An arginine on a helix of the target, a UPF0033 domain-containing protein from Alphaproteobacteria, lay where the heavy chain (HC) and light chain (LC) of an antibody Fv both reached it. All structures and binding effects here were computed, not measured.

Target sequence: MTESPDLRLDLRGLRCPLPVLRLEATLRAAAPGTRIELSTDDPLAKIDIPHAARQGGHECRCLIDGEVCVFEVTKAEGAP

Starting Fv: VH: QITLKESGPTLVKPTQTLTLTCTFSGFSLTTRLIGVSWIRQPPGKALEWLASIYWIDSKVYNPSLKSRLTVTKDTSKNQVVLTMTNMDPVDTATYYCARLDEFLFDYWGQGTLVTVSS VL: DIQMTQSPSSLSTSVGDRVTITCRASQDIVIYLAWYQQKPGKAPKLLIYDATNLQSGVASRFSGSGSGTDFTFTISSLQPEDVATYFCQQDDYLPWTFGQGTKLEIK

Backbone model:
């Protein structure tokens, strides 16, 4: 089973706090259940992205872990 | 009512350091997602983003100017300070500070013209 | 750096006319584009953000459209107070960059 994400965010080249700000803005605009695939090369964002997603009650999993990390964040049902 | 005002010298000689202060009211730099940015506009030319500082003291600089710029804040005074070293006549511009709400420059000061001339 | 190219550079038209200004980004910026109005001697005023969203307090005759690399700003019926320079700005990639502007005048 393979699924395309509903949204793709290229956050490479952005540095703290910008990757998290972009993710949080995207999550606020998204419908519950939206799957967002994002990429980042900021060492701090590799830690901060999963943390921010989970603090908002959203699911987050790392798809690629390297110089560029790719995460899938799924907006929680009932999240604002 | 949100306001911002730029203050500092209006005439600077080449090689000198420019220091500008943005004093604002109606919002706080302790508010999440809020920052202050410095943007300049040379006469008759496009605006150029210089630097931003966010509520968590994170700073972002235009890479082409980063070696010359420092932005700092004093949250208790509602002030943000820009320092720009080694001024040159091409740096003659109106300098604005603006409130940054995430990525939006939603409130601007009226600007201050800084002329760099011998 | 992302270059923002506006067209036209200047425009002279009549009150009541529909005005269209375009902005092209040198690479895909999704929807992360803002439009500003700057009157002579004044600071810029944010009109539109995220390509299409009208800023609070901005007249409904202003609108924006587009995504990717090509964006359009429209004034549905030009008013005398709309004489200004209009410019786009991308906030997708650092450094954040602005278009050169479009000077709008009334005949």
């Amino acid at each position: 089973m393979t699924e395309s994400p509903d949204l793709r965010l290229d956050l490479r080249g952005l540095r703290c706090p910008l990757p998290v700000l972009r993710l949080e803005a995207t999550l606020r605009a998204a419908a519950p259940g939206t799957r967002i695939e994002l990429s980042t090369d900021d060492p701090l964002a590799k830690i901060d992205i999963p943390h921010a997603a989970r603090q908002g009650g959203h699911e987050c999993r790392c798809l690629i872990d390297g110089e560029v990390c790719v995460f899938e964040v799924t907006k929680a049902e009932g999240a604002p | 009512q949100i306001t911002l005002k730029e203050s500092g010298p209006t005439l600077v000689k080449p090689t000198q350091t420019l220091t500008l202060t943005c004093t604002f009211s109606g919002f706080s730099l302790t508010t999440r997602l809020i920052g202050v940015s410095w943007i300049r506009q040379p006469p008759g030319k496009a605006l150029e983003w210089l630097a931003s500082i966010y509520w968590i003291d994170s700073k972002v600089y235009n890479p082409s100017l980063k070696s010359r710029l420092t932005v700092t804040k004093d949250t208790s005074k509602n002030q943000v300070v820009l320092t720009m070293t080694n001024m040159d006549p091409v740096d003659t511009a109106t300098y604005y500070c603006a409130r940054l709400d995430e990525f939006l420059f939603d409130y601007w000061g009226q600007g201050t013209l800084v002329t760099v001339s011998s | 750096d992302i270059q923002m190219t506006q067209s036209p550079s200047s425009l002279s038209t009549s009150v009541g006319d529909r005005v269209t200004i375009t902005c092209r980004a040198s690479q895909d910026i999704v929807i992360y584009l803002a439009w500003y109005q700057q009157k002579p001697g004044k600071a810029p005023k944010l009109l539109i953000y995220d390509a299409t969203n009208l800023q609070s307090g901005v007249a409904s005759r202003f609108s924006g459209s587009g995504s990717g690399t090509d964006f359009t700003f429209t004034i549905s019926s030009l008013q005398p107070e709309d004489v200004a320079t209009y410019f786009c700005q991308q906030d997708d990639y650092l450094p954040w960059t602005f278009g050169q502007g479009t000077k709008l005048e009334i005949k």

Numbering is sequential along each chain and follows no antibody scheme. The arginine, target R22, met LC Y32, LC D91 and HC F103. Its helix also offered hydrophobic L18 and L21 and charged E24 and R28, and was preceded by a loop running from L11 to P17. Each mutant was made from, and compared with, the best design so far, called the template.

## Mutant 1: HC position 60

V to L at HC position 60 was predicted to improve binding. Leucine kept valine's contact with target L18 and, probably through its extra length, reached target R15, which LC L94 now touched too. This mutant became the template.

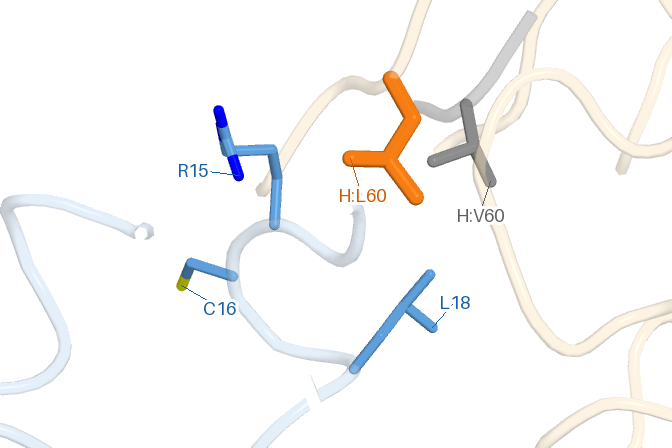
V to L at HC position 60, with the old side chain gray, the new one orange, and target R15, C16 and L18 blue. These views use one predicted model apiece and draw its polar contacts as dashes; the text follows the consensus of the predictions, so the two can differ.

## Mutant 2: LC position 94

With L to H at LC position 94, the modelled interface deteriorated sharply. Leucine had rested against target L14, R15 and L18, its backbone hydrogen-bonded to that of G13. The mutant could not be placed reliably, so a poor fit between a polar ring and this largely hydrophobic spot is only an inference.

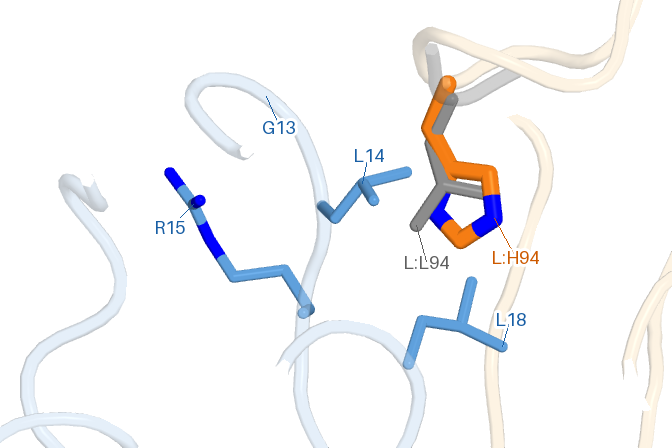
L to H at LC position 94, beside target G13, L14, R15 and L18.

## Mutant 3: HC position 102

E to G at HC position 102 was predicted to impair binding. Glutamate had formed a salt bridge with target R28, whereas glycine only grazed target L21. New contacts from HC L33 to target L21 and from HC F103 to target L14 apparently did not make up for the lost charge pair.

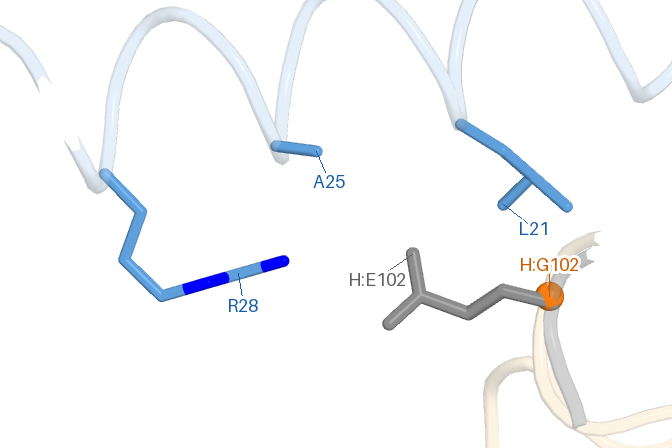
E to G at HC position 102, with target L21, A25 and R28.

## Mutant 4: HC position 103

The modelled interface deteriorated with F to D at HC position 103. Phenylalanine had covered target L18, L21 and R22; aspartate instead paired with target R28, and the pose shifted. Although some contacts were gained, HC Y54, W55 and I56 lost target L18, L21 and P17 respectively, and HC E102 came near the like-charged target E24. A salt bridge seemed a poor trade for hydrophobic packing.

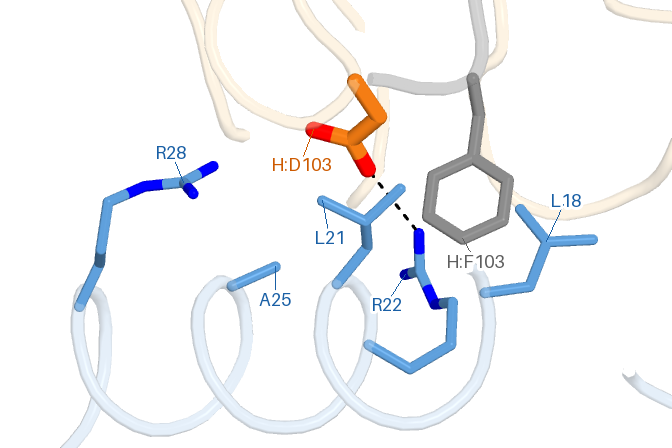
F to D at HC position 103, among target L18, L21, R22, A25 and R28.

## Mutant 5: HC position 56

The replacement I to L at HC position 56 was predicted to impair binding. Isoleucine had leaned on target P17, but leucine found no consistent contact, and HC S58 lost touch with target C16. The two side chains are the same size, so their branching probably made the difference.

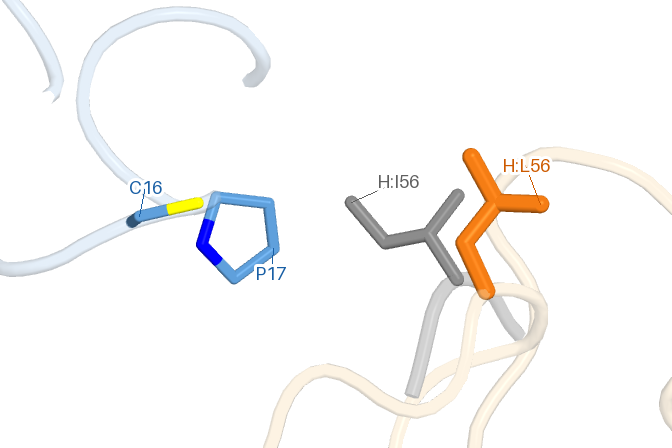
I to L at HC position 56, near target C16 and P17.

## Mutant 6: HC position 103

F to Y at HC position 103 made the modelled interface deteriorate severely. No dependable pose emerged to compare with phenylalanine's contacts at target L18, L21 and R22. Tyrosine adds only a hydroxyl, which may have been hard to accommodate against the leucines.

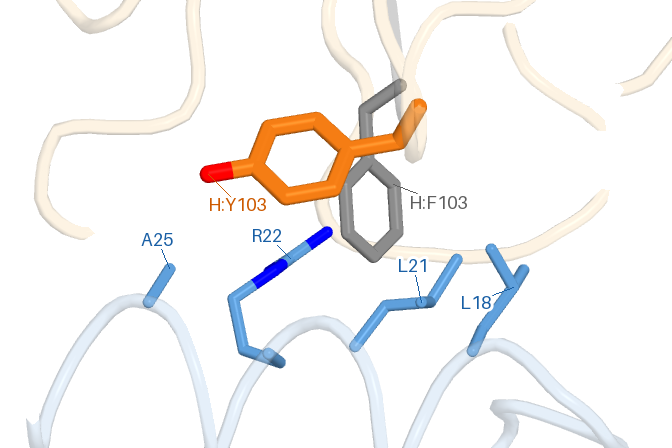
F to Y at HC position 103, with target L18, L21, R22 and A25.

## Mutant 7: LC position 91

D to W at LC position 91 was predicted to impair binding greatly. Aspartate had held target R22 through a salt bridge and a backbone hydrogen bond. The mutant's placement was uncertain, but tryptophan cannot supply the negative charge, and its bulk may also have crowded the arginine.

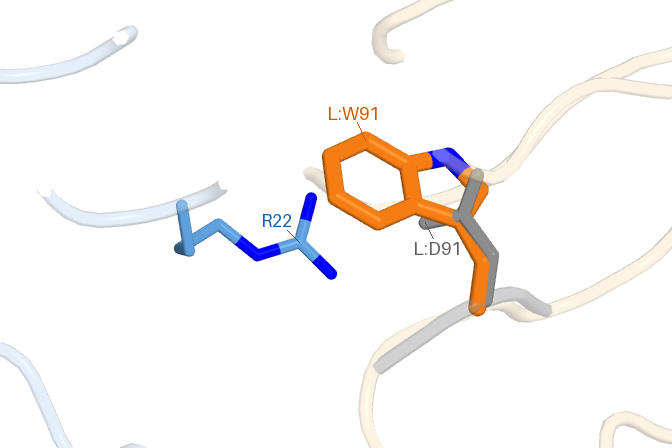
D to W at LC position 91, laid onto the template's pose beside target R22.

## Mutant 8: HC position 54

After Y to V at HC position 54, the modelled interface deteriorated markedly. Tyrosine had spanned target P17, L18 and L21. Valine was probably too small to cover that hydrophobic patch, though there was no trustworthy pose to confirm this.

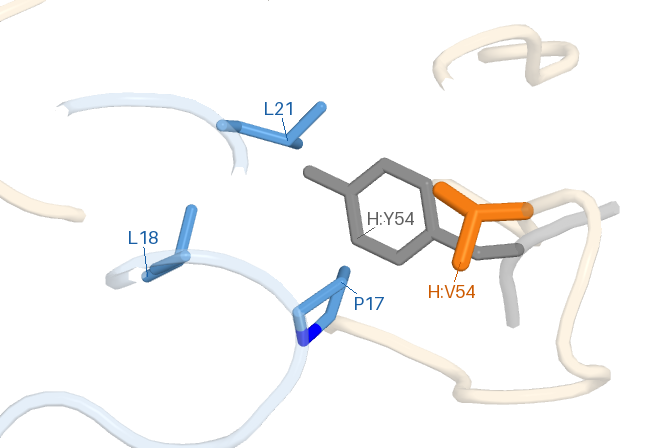
Y to V at HC position 54, facing target P17, L18 and L21.

## Mutant 9: LC position 93

Y to K at LC position 93 was predicted to improve binding. Tyrosine had hydrogen-bonded to target D10 and lain against R12 and G13. Lysine formed a salt bridge with D10 and hydrogen bonds to the backbone of D10 and R12, suggesting that a flexible, positive side chain suited this acidic spot. It joined HC L60 in the template.

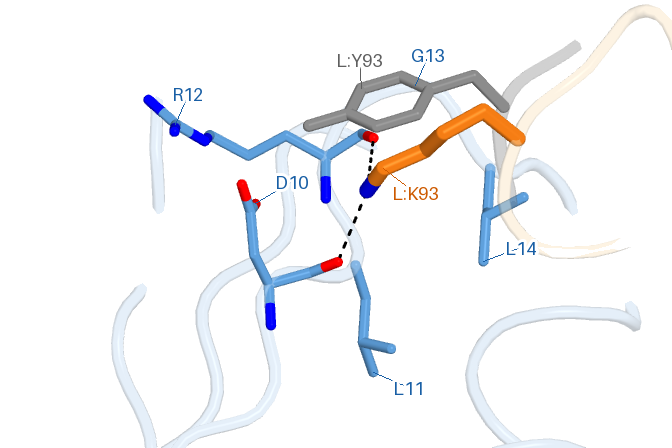
Y to K at LC position 93, alongside target D10 through L14.

## Mutant 10: LC position 32

Y to T at LC position 32 was predicted to impair binding severely. Tyrosine had lain against target R22, which threonine scarcely reached. Aromatic rings offer arginine a broad, electron-rich surface, and losing that was a likely cause.

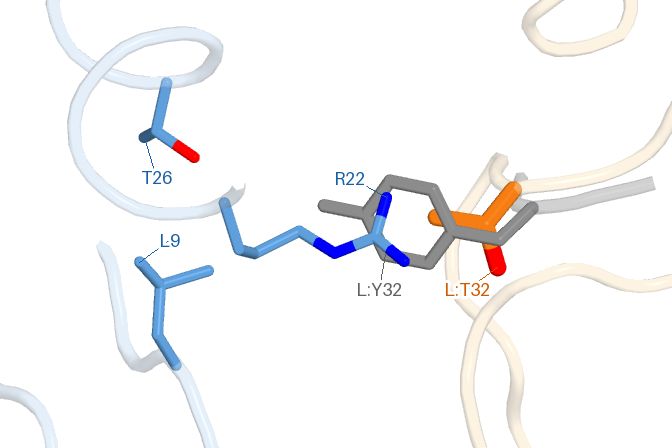
Y to T at LC position 32, with target L9, R22 and T26.

## Mutant 11: LC position 94

L to F at LC position 94 caused the modelled interface to deteriorate greatly. In this template leucine contacted target L18, as did phenylalanine, while HC L60 lost its contact with target R15. The contacts did not explain so large an effect. Taken with histidine, the result suggested that a rigid ring fitted poorly here.

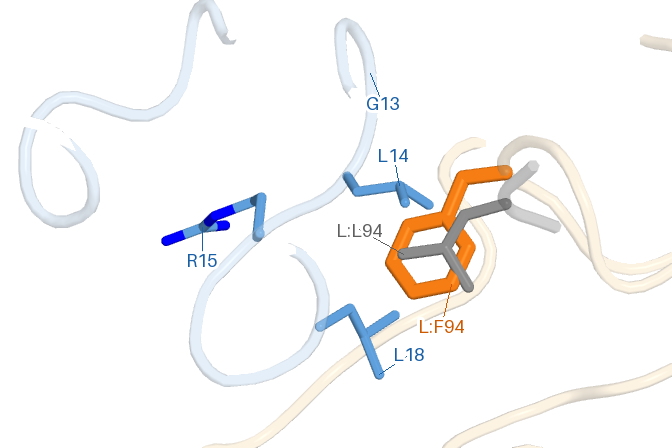
L to F at LC position 94, near target G13, L14, R15 and L18.

## Mutant 12: HC position 54

For Y to I at HC position 54, the prediction was strongly impaired binding. Isoleucine kept target P17 but lost L18 and L21, and HC L60 parted from target R15. Gains elsewhere, including a salt bridge from LC D92 to target R22, did not compensate. Hydrophobicity without the ring's reach appeared insufficient.

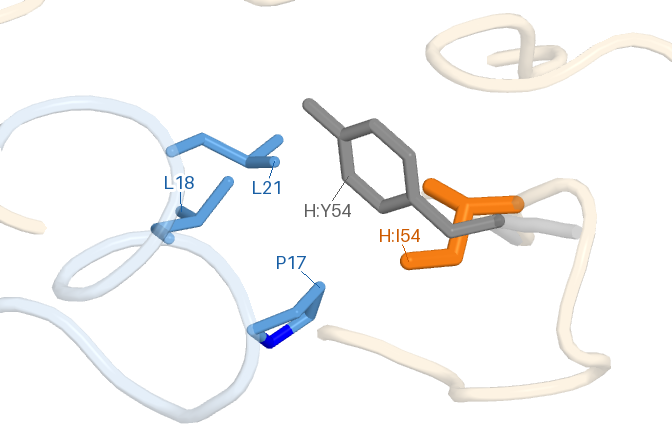
Y to I at HC position 54, beside target P17, L18 and L21.

## Mutant 13: HC position 102

E to G at HC position 102, now on the template carrying LC K93, was again predicted to impair binding. The salt bridge to target R28 gave way to a faint touch on target L21. HC L33 gained contact with that leucine and LC D92 paired with target R22, but this did not appear to offset the loss.

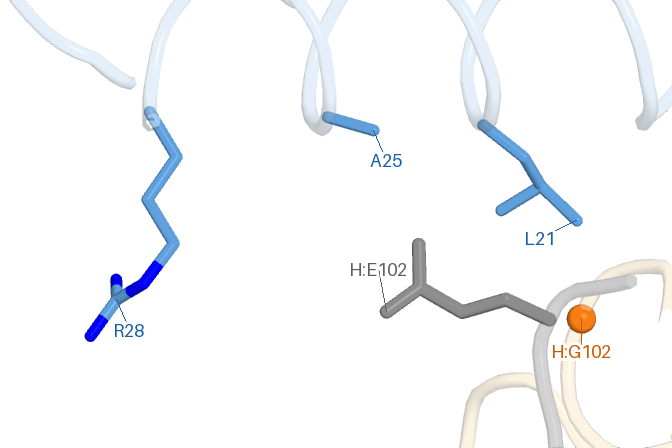
E to G at HC position 102, near target L21, A25 and R28.

## Mutant 14: HC position 102

With E to W at HC position 102, the modelled interface deteriorated. Tryptophan spread over target L21, E24 and A25 but gave up the salt bridge to R28. Since both tiny and bulky replacements fell short, the negative charge was probably what mattered.

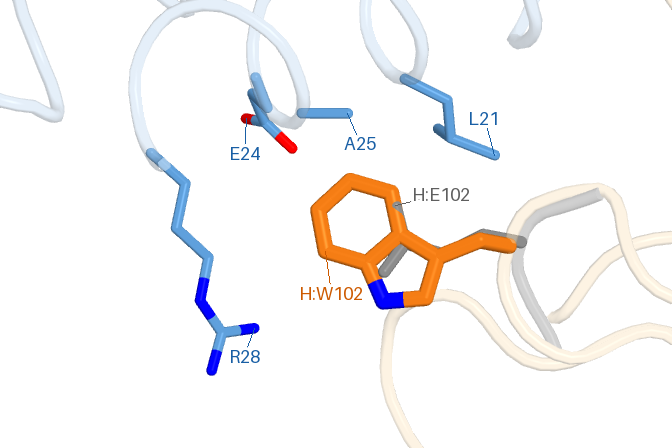
E to W at HC position 102, with target L21, E24, A25 and R28.

## Mutant 15: HC position 54

Y to N at HC position 54 was predicted to impair binding substantially. The small, polar asparagine only brushed target P17 and lost tyrosine's contacts with L18 and L21, although HC S58 gained a hydrogen bond to the backbone of target C16. This again pointed to a need for a broad side chain.

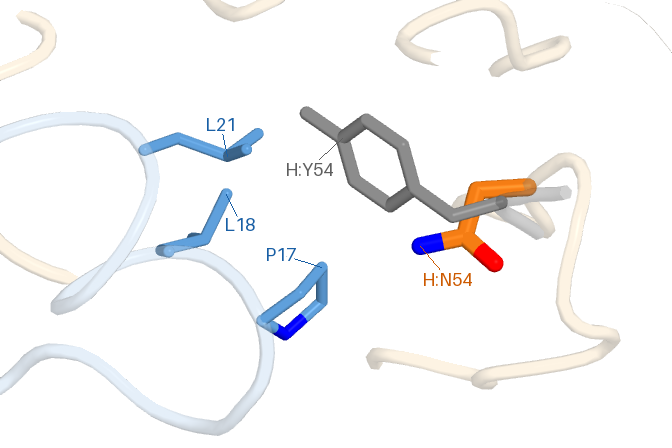
Y to N at HC position 54, with target P17, L18 and L21.

## Mutant 16: HC position 103

When F to Y at HC position 103 was made on the newer template, the modelled interface deteriorated, though less steeply than before. Tyrosine retained target R22 but lost L18 and L21, consistent with its hydroxyl being unwelcome on that nonpolar surface.

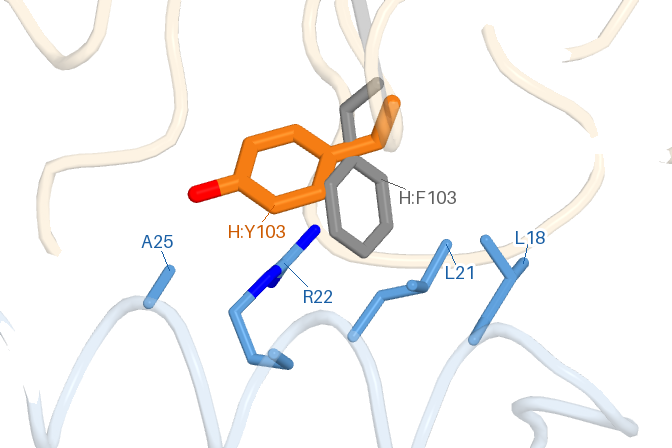
F to Y at HC position 103, beside target L18, L21, R22 and A25.

## Mutant 17: LC position 32

Y to A at LC position 32 was predicted to impair binding. Alanine preserved little of the ring's contact with target R22, and LC K93 lost its salt bridge to target D10. The missing ring was again a plausible cause, but the contacts did not show why alanine cost less than threonine.

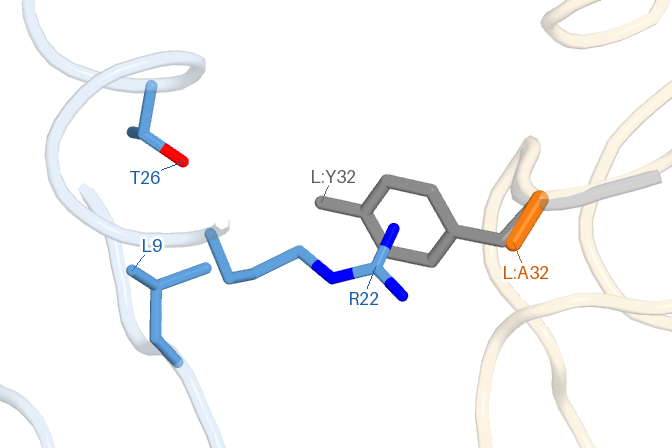
Y to A at LC position 32, near target L9, R22 and T26.

## Mutant 18: HC position 33

With L to G at HC position 33, the modelled interface improved. Leucine had only skimmed target L21 and E24, and glycine stayed marginally in touch with L21. HC E102 now settled against target L21, while HC L60 lost target R15. Removing a little-used side chain may have made room for the glutamate, and the replacement was kept.

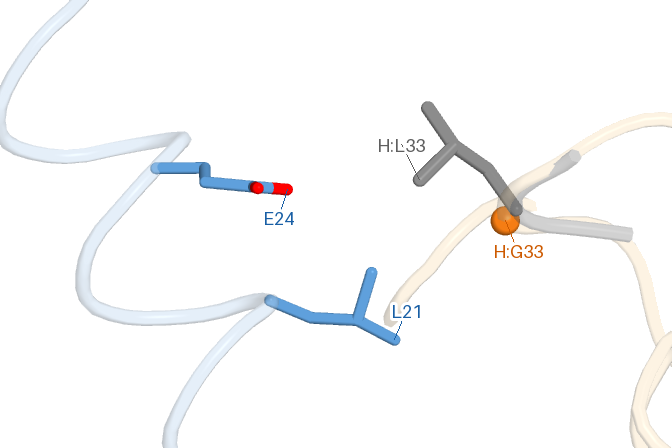
L to G at HC position 33, beside target L21 and E24.

## The final design

Mutant 18 was the best overall, combining V to L at HC position 60, Y to K at LC position 93 and L to G at HC position 33. Its interface was modelled with confidence, and its predicted binding was far better than that of the start.

Final Fv: VH: QITLKESGPTLVKPTQTLTLTCTFSGFSLTTRGIGVSWIRQPPGKALEWLASIYWIDSKLYNPSLKSRLTVTKDTSKNQVVLTMTNMDPVDTATYYCARLDEFLFDYWGQGTLVTVSS VL: DIQMTQSPSSLSTSVGDRVTITCRASQDIVIYLAWYQQKPGKAPKLLIYDATNLQSGVASRFSGSGSGTDFTFTISSLQPEDVATYFCQQDDKLPWTFGQGTKLEIK

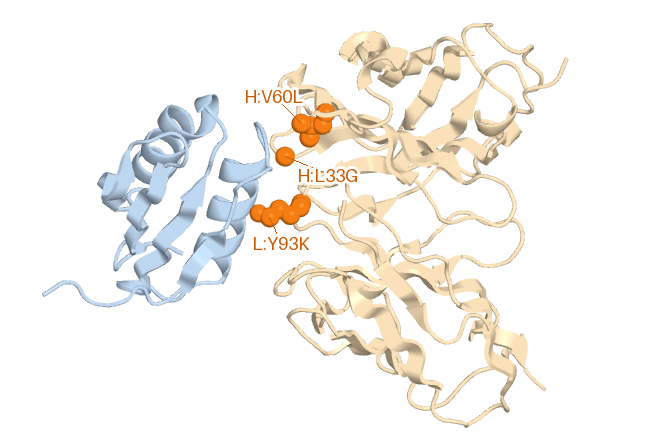
The whole final complex, with the target pale blue, the binder pale orange, and side chains that differ from the start as orange spheres.

## What this target wants

The predictions favored hydrophobic cover over target P17, L18 and L21, with tyrosine at HC position 54, phenylalanine at HC position 103, isoleucine at HC position 56, and leucine at HC position 60 and LC position 94. Around that patch they favored complementary charges: LC D91 for target R22, supported by the ring of LC Y32, HC E102 for target R28, and LC K93 for target D10. Glycine was preferred to leucine at HC position 33. HC R32 paired with target E24, and HC W55 and LC W96 added hydrophobic contact, but these positions were never varied.

The predictions argued against shrinking the aromatics at HC position 54 and LC position 32, adding polarity at HC position 103, placing a ring at LC position 94, or removing the acids facing target R22 and R28. Even replacements as conservative as F to Y at HC position 103 and I to L at HC position 56 were predicted to impair binding, so shape appeared to matter as well as chemical class.